# Fitting a minibinder to a HIT-like protein

How can a small helical protein grip a surface where oily side chains lie among charged and hydrogen-bonding groups? Covering hydrocarbon is generally favorable, but a polar group stripped of water usually needs a new partner. This site, on a HIT-like protein involved in cell-cycle regulation, poses that problem across helix, strand and loop.

Target sequence: MINDEVSTMDNCIFCKIVAGQIPSAKVYEDHETFAFLDIAPANKGHCLVVPKKHMATVEEAAPEALAAMMRAAKKVARAISSAQGNTAYNIVVNNGREAGQIVFHLHLHVIPRYADDELVIDWERAKRRAKYASGEIEQVRLAIGKFL

Starting binder, 89 residues: MEERKIKFLKESIEFMNEDPTPSDMAKAFDKLTKKYGLSHEDLKEILKDNEEAVEQFEDLINAGLVLYAILYLVAVVKDNPEKFKEVFQ

The two are predicted to dock like this:
Amino acid sequence: MINDEVSTMDNCIFCKIVAGQIPSAKVYEDHETFAFLDIAPANKGHCLVVPKKHMATVEEAAPEALAAMMRAAKKVARAISSAQGNTAYNIVVNNGREAGQIVFHLHLHVIPRYADDELVIDWERAKRRAKYASGEIEQVRLAIGKFL
Amino acid sequence: MEERKIKFLKESIEFMNEDPTPSDMAKAFDKLTKKYGLSHEDLKEILKDNEEAVEQFEDLINAGLVLYAILYLVAVVKDNPEKFKEVFQ
Repeated sequence: MINDEVSTMDNCIFCKIVAGQIPSAKVYEDHETFAFLDIAPANKGHCLVVPKKHMATVEEAAPEALAAMMRAAKKVARAISSAQGNTAYNIVVNNGREAGQIVFHLHLHVIPRYADDELVIDWERAKRRAKYASGEIEQVRLAIGKFL
Repeated sequence: MEERKIKFLKESIEFMNEDPTPSDMAKAFDKLTKKYGLSHEDLKEILKDNEEAVEQFEDLINAGLVLYAILYLVAVVKDNPEKFKEVFQ
């Protein structure tokens, strides 16, 4: 069990932000979630939505916490679009080091997108696609289904 | 602790206590690290034996998130005055 009530541990920068020990550009807060502007943004208006309680990854979060985060991200995304004028955005979670997670306090990225912004966060623009051999997609489907 | 590190930390903490914006922090830390000639390795050494804090600092630096790394460092020191007595007199 992660230390209850200790969201300001020395090893978590986002816990310190939530606790107010590190200044942040807060844009939203409720009893479960905290949202602030990323100071190293992918695009201006890039926001991070985090649970107030320390949870390192999606696996550590109860479904209710994930739902609260997505509800907050929806509100934040609309507020960003109203203020910044973007008509599109990404909501992204990097879960695990191989997926690019750097801070192990669960967070959703809300990234406003602008025409011709040249940001590359999808496999199509990275020109990287995997291929299935004949019959392989069905075998993968069945294999995954065994654990659901 | 080395005197230039102590001075850097004292000035950084005083500045953070003024509730600066993140932009103000970026400018201040850039000036302070240059003023005292502190490398990222010098800053990491401040954390000493706190292995978890060192790891978080290193991960932030390796990701190019230098401002976050310095903010984290100063906050850790501010939260642990008994470990960093020289900074707090």

All structures and binding outcomes here are computed, and only experiments could confirm them. Each variant is made from, and compared with, the best design so far, called the parent sequence.

## Binder helices 4 and 5 and the target's N-terminal region

Problem: Binder Glu52 rests against target Asn11 and hydrogen-bonds to it. Its helix 4 neighbors Ala53 and Gln56 graze Asn11, and Gln56 also brushes target Ile13, Ile102 and Val103. How does Glu52Ala + Ala53Leu + Gln56Arg stack up against the parent sequence on predicted binding?

Solution: Far behind it. Leu53 meets target Val6 and Asn11, but Ala52 loses the hydrogen bond and Arg56 sits near target Arg97. Lost bonding and charge repulsion may both contribute, though no mutation is isolated.

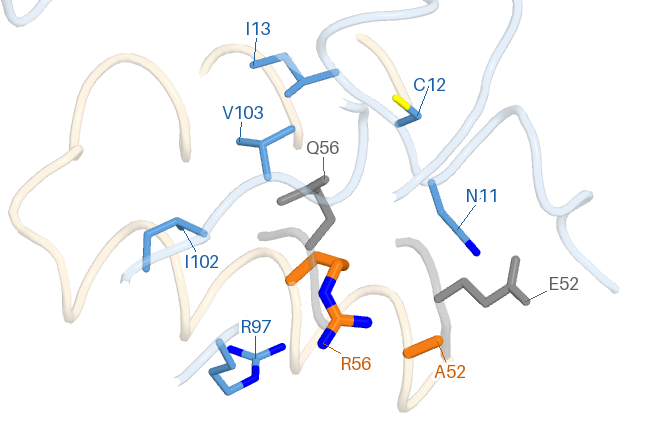
Gln56Arg and Glu52Ala near target Asn11 and Arg97, with old side chains gray, new ones orange and target residues blue. These views use one predicted model apiece and draw its polar contacts as dashes; some don't hold up in repeat predictions, and the text doesn't count them.

Problem: Binder Asp79, on helix 5, forms a salt bridge with target Lys16. Is Asp79Trp expected to keep, gain or lose binding?

Solution: Likely to keep it, and the parent sequence stays. Trp79 lies against target Gln21 and hydrogen-bonds to its backbone, while binder Tyr68 gains packing with target Asp38. These contacts may offset the salt bridge, or the bridge may contribute little.

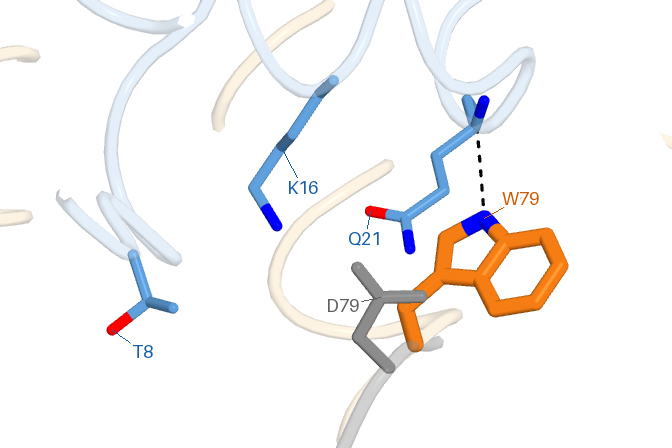
Asp79Trp with target Thr8, Lys16 and Gln21.

Problem: Binder Pro22, on helix 2, touches target Ser24 and Ile39. On helix 5, Tyr68 contacts target Ile13 and Ile39, hydrogen-bonding to Asp38 and the Ile39 backbone. Binder Tyr72 lies against target Asn11, Ile13 and Lys16, hydrogen-bonding to the Asn11 backbone. Is predicted binding preserved, improved or reduced following Pro22Gln + Tyr68Lys + Tyr72Trp?

Solution: Greatly reduced. The binder cannot be placed reliably, so its new contacts are unknown. Putting a charge among isoleucines is one plausible cause.

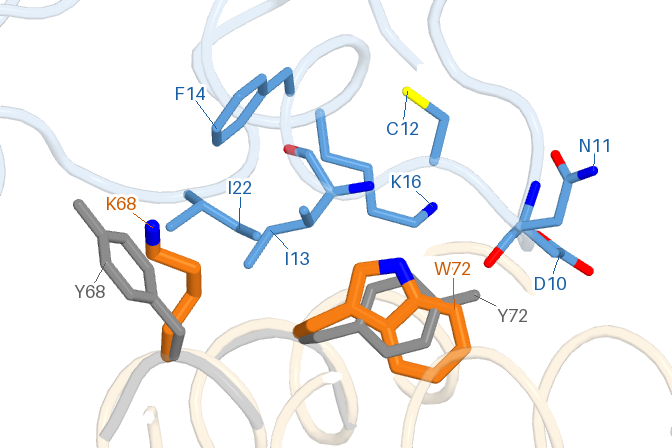
Tyr68Lys and Tyr72Trp, overlaid on the parent's pose, near target Asn11, Ile13, Phe14 and Lys16.

Problem: Asp79Ser replaces the binder's salt-bridge partner for target Lys16 with a small, neutral side chain. Is this variant predicted to be a stronger or weaker binder than the parent sequence?

Solution: Neither; it is about on par and is not adopted. Ser79 hydrogen-bonds to Lys16. Together with the tryptophan result, this suggests that the negative charge is dispensable.

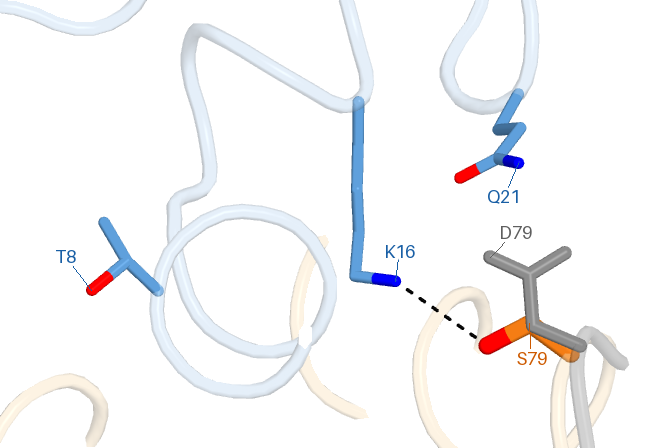
Asp79Ser with target Thr8, Lys16 and Gln21.

Problem: Binder Glu52 and Tyr72 both hydrogen-bond to target Asn11, which Ala53 skims, and Tyr72 also covers target Ile13 and Lys16. Can Glu52Asn + Ala53His + Tyr72Asn be regarded as beneficial for modelled binding?

Solution: No, it is highly detrimental, and no dependable bound arrangement emerges. Asparagine probably cannot replace the reach and broad face of tyrosine, but any of the mutations could be responsible.

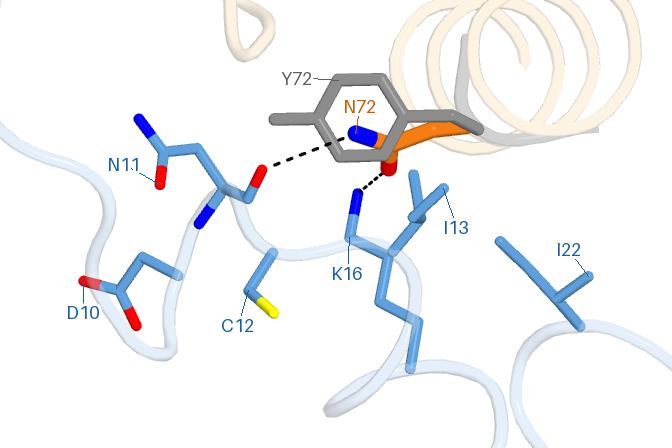
Tyr72Asn with target Asn11, Ile13 and Lys16.

Problem: Binder Tyr68 spans target Ile13 and Ile39 while hydrogen-bonding to the Asp38–Ile39 loop. How does Tyr68Val compare with the parent sequence on predicted binding?

Solution: Behind it. Val68 retains only the packing against Ile39. Valine is hydrophobic, but apparently too short to fill this space.

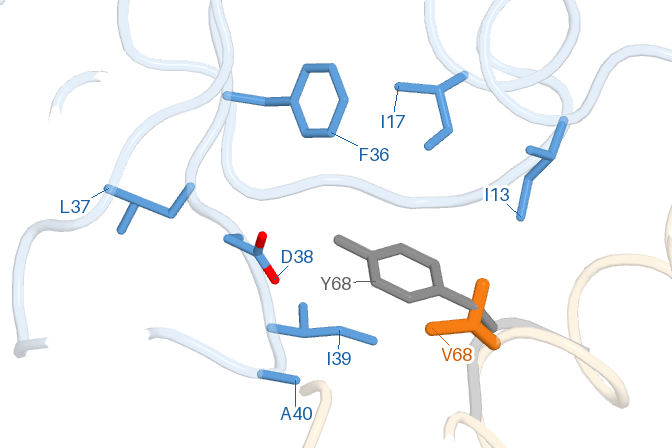
Tyr68Val with target Ile13, Asp38 and Ile39.

Problem: Binder Gln56 makes only glancing contact with target Asn11, Ile13, Ile102 and Val103. Should Gln56Tyr be expected to keep, gain or lose binding?

Solution: Likely to lose a great deal, with no trustworthy placement of the binder. The light original contacts do not explain this, although a rigid ring might crowd the space between the proteins.

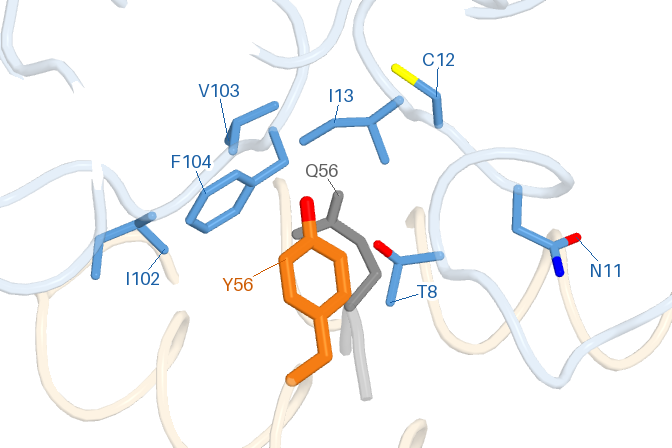
Gln56Tyr with target Asn11, Ile13, Ile102 and Val103.

Problem: Binder Tyr72 lays its ring along target Asn11, Ile13 and Lys16 and bonds to the Asn11 backbone. Is computed binding preserved, improved or reduced following Tyr72Val?

Solution: Reduced. Val72 reaches only Ile13. Binder Leu60 and Tyr68 gain contact with target Ile102 and Phe14, respectively, but target Ile39 loses its packing with Pro22 and its backbone bond to Tyr68, and binder Glu52 no longer nestles against Asn11. Tyr72 may therefore help seat the whole binder.

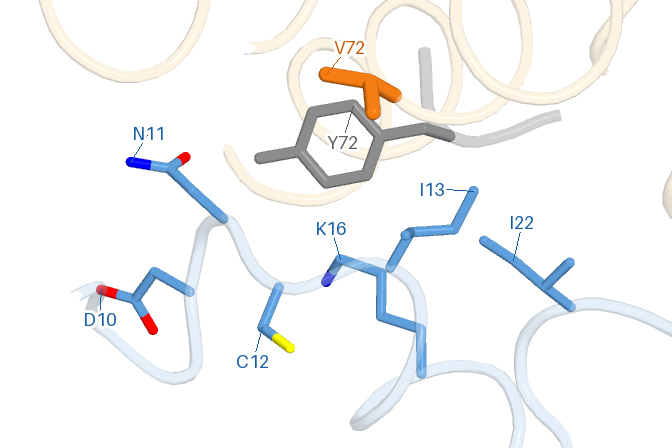
Tyr72Val with target Asn11, Ile13 and Lys16.

Problem: Tyr68Lys puts a flexible, positive side chain in place of the binder ring that meets target Ile13, Asp38 and Ile39. Is the variant predicted to bind more strongly or more weakly than the parent sequence?

Solution: Far more weakly, and its position on the target is uncertain. Lysine could in principle pair with Asp38, but burying its charge near isoleucines probably costs more. This mutation alone could account for the earlier result with Pro22Gln + Tyr68Lys + Tyr72Trp, though that does not clear the others.

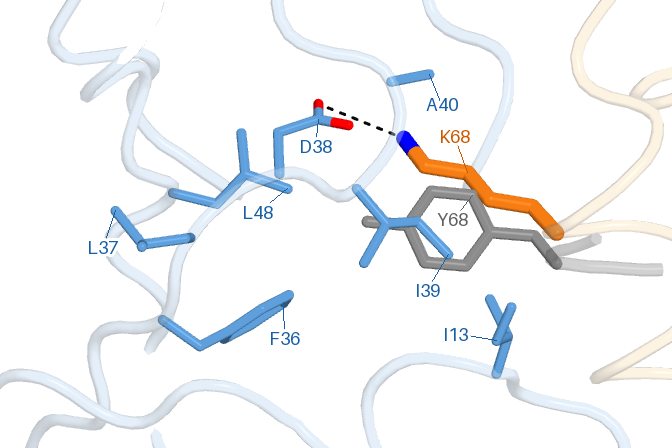
Tyr68Lys with target Ile13, Phe36, Asp38 and Ile39.

## Binder helices 1 and 2 and the adjoining contacts

Problem: Binder Met25, on helix 2, has no lasting contact with the target. Can Met25Ala be regarded as beneficial for predicted binding?

Solution: Yes, it is beneficial, and this variant becomes the parent sequence. Ala25 makes no lasting contact either, yet binder Met16 now meets target Pro23, and binder Pro22 adds target Pro23 and Ala25. Binder Leu67 leaves target Ile39. Removing bulk may let helices 1 and 2 settle against the target's Pro23 loop.

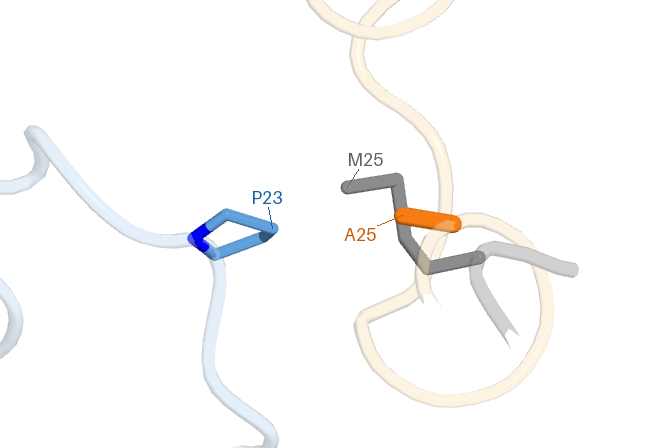
Met25Ala with target Pro23.

Problem: Binder Met16, on helix 1, rests on target Pro23. Leu60, on helix 4, brushes target Ile13, Ile102 and Val103, while Asp79 pairs with target Lys16 and touches Gln21. How does Met16Phe + Leu60Val + Asp79Ala stack up against the parent sequence on predicted binding?

Solution: Far behind it. Phe16 spreads across target Gln21, Ile22 and Pro23, but Val60 only grazes Ile102 and Ala79 holds no contact. Binder Tyr68 also parts from target Asp38. The losses may outweigh the added packing, though their separate effects are unknown.

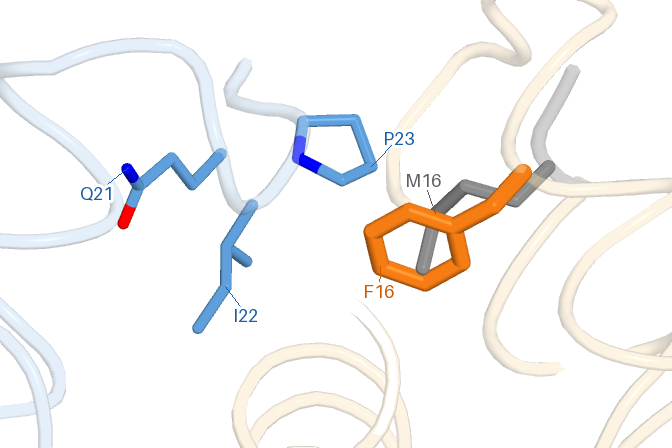
Met16Phe with target Gln21, Ile22 and Pro23.

## Around target Asn11

Problem: Binder Gln56 now lightly touches target Asn11, Cys12, Ile13, Ile102 and Val103. Is Gln56Ser expected to keep, gain or lose binding?

Solution: Likely to lose it by a wide margin. Ser56 skims only Asn11; binder Leu67 regains target Ile39, and Asp79 loses its packing with target Gln21. These small shifts hardly explain the drop. Since both tyrosine and serine fare badly, glutamine's length and flexible, neutral character may suit this gap.

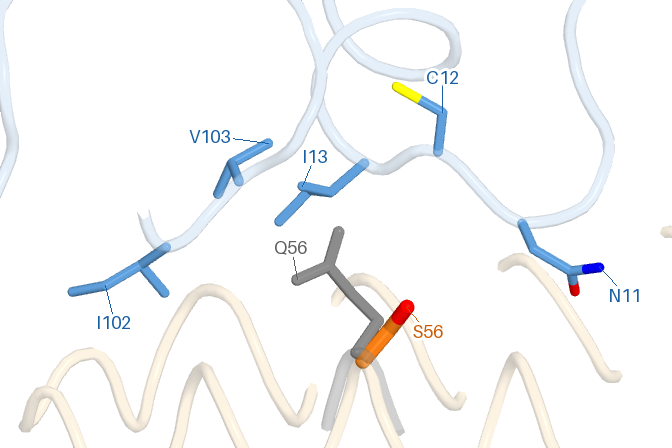
Gln56Ser with target Asn11, Cys12, Ile13, Ile102 and Val103.

Problem: Tyr72Trp enlarges the binder ring beside target Asn11, Ile13 and Lys16, where tyrosine hydrogen-bonds to the Asn11 backbone. Is predicted binding preserved, improved or reduced?

Solution: Reduced. Trp72 keeps those neighbors and adds target Cys12, but lacks the backbone bond. Packing shifts elsewhere, and hydrogen bonds from binder Asn50 to target Asn11 and from binder Tyr68 to target Asp38 disappear. With valine also behind, this position seems to favor tyrosine's particular shape and hydroxyl.

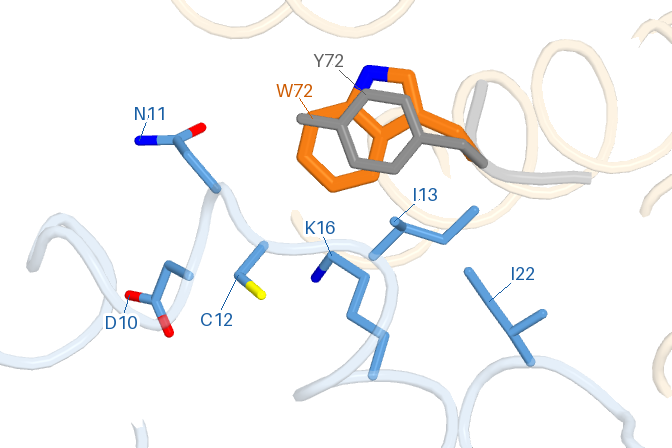
Tyr72Trp with target Asn11, Cys12, Ile13 and Lys16.

## Binder charges and the surface around target Ile39

Problem: Binder Glu18, on helix 1, has no persistent partner on the target. Is the charge-reversed Glu18Lys variant a stronger or weaker predicted binder than the parent sequence?

Solution: Neither; it is roughly level, so Glu18 stays. Lys18 also finds no partner, which probably explains the indifference.

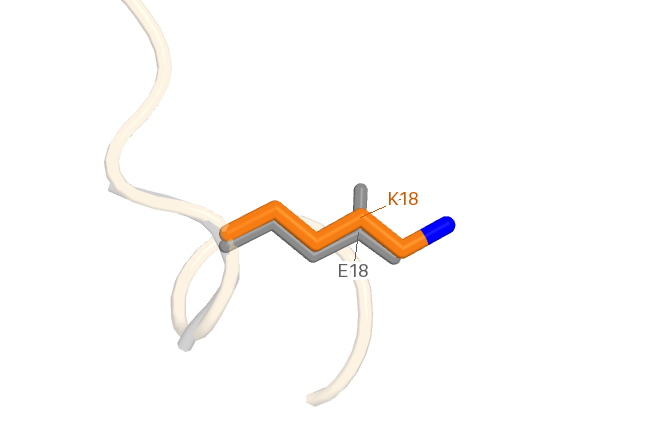
Glu18Lys, with no target residue near enough to draw.

Problem: Binder Pro22 contacts target Pro23, Ser24, Ala25 and Ile39. Asp59, on helix 4, forms a salt bridge with target Arg97, while Glu82, in a binder loop, has no regular target contact. Can Pro22Ile + Asp59Ala + Glu82Lys be regarded as beneficial for modelled binding?

Solution: Yes, and all three mutations join the parent sequence. Binder Ile22 keeps proline's partners except target Ala25. Ala59 gives up the salt bridge and grazes target Ile102, and Lys82 remains unengaged. Binder Leu60, Leu67 and Tyr68 gain packing with target Ile13, Ile39 and Ile17, respectively, while Tyr68 leaves Asp38 and loses its bond to the Ile39 backbone. Better hydrophobic contact may outweigh the polar losses, but no single mutation can take the credit.

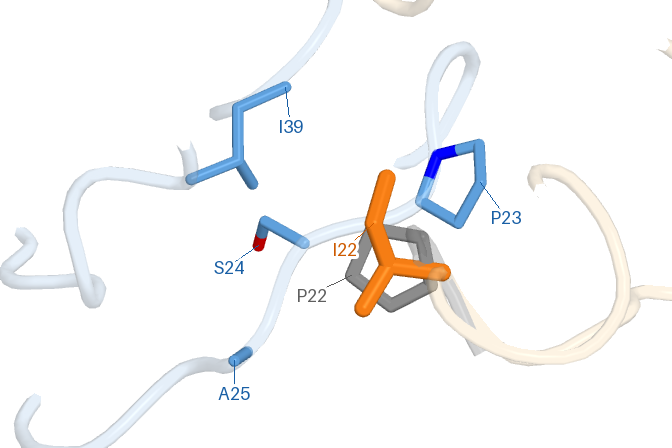
Pro22Ile with target Pro23, Ser24, Ala25 and Ile39.

Problem: Binder Tyr68 now sits among target Ile13, Ile17, Ile22 and Ile39. How does Tyr68Trp compare with the parent sequence on predicted binding?

Solution: Ahead of it, and the mutation is kept. Trp68 contacts target Ile13, Phe14, Ile17, Phe36, Asp38, Ile39 and Leu48. The larger ring appears to fill a mostly hydrophobic pocket, consistent with the poor showing of short valine and charged lysine. In this parent, tyrosine has no hydrogen bonds to the target left to sacrifice.

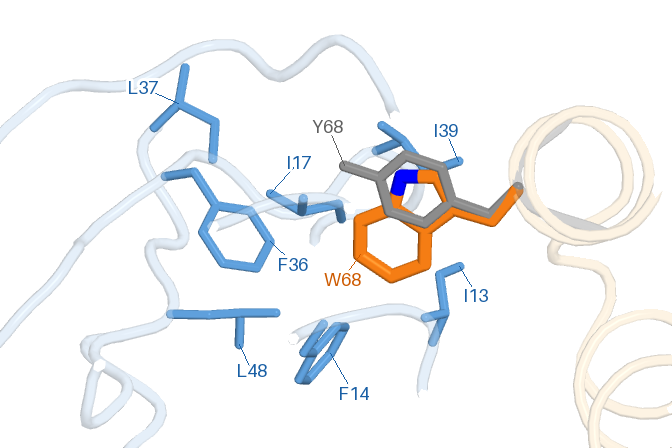
Tyr68Trp with target Ile13, Phe14, Ile17, Phe36, Ile39 and Leu48.

## The interface as a whole

The best design carries Pro22Ile + Met25Ala + Asp59Ala + Tyr68Trp + Glu82Lys. It is predicted to bind far better than the starting design, with a confidently modelled interface.

Final sequence: MEERKIKFLKESIEFMNEDPTISDAAKAFDKLTKKYGLSHEDLKEILKDNEEAVEQFEALINAGLVLWAILYLVAVVKDNPKKFKEVFQ

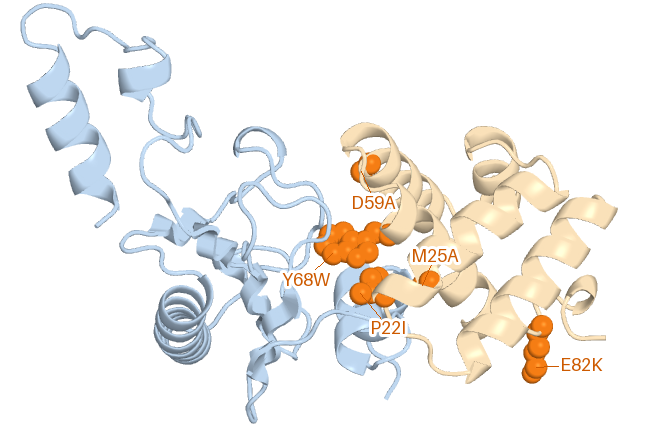
The final complex, with the target pale blue, the binder pale orange and side chains that differ from the start as orange spheres.

The predictions favor an interface carried by two aromatic residues on binder helix 5. Position 68 suits a large ring, with tryptophan the best tried, reaching toward target Phe14, Phe36 and Leu48. Position 72 suits tyrosine, which covers target Ile13 and bonds to the Asn11 backbone.

Around them, nonpolar binder residues Met16, Ile22, Leu71 and Ala75 cover the target's Ile22–Ser24 loop, and Leu60 meets target Ile13. Binder Asn50 and Glu52 hydrogen-bond to target Asn11, though none of these supporting residues is tested alone. The predictions also favor a small alanine at binder position 25 and glutamine at 56, despite little direct contact. Position 79 tolerates serine or tryptophan, and the salt bridge at 59 can be given up, at least alongside its companion mutations.

The changes to avoid, on these predictions, are a short or positively charged side chain at 68, replacing the tyrosine at 72, and either enlarging or shortening Gln56.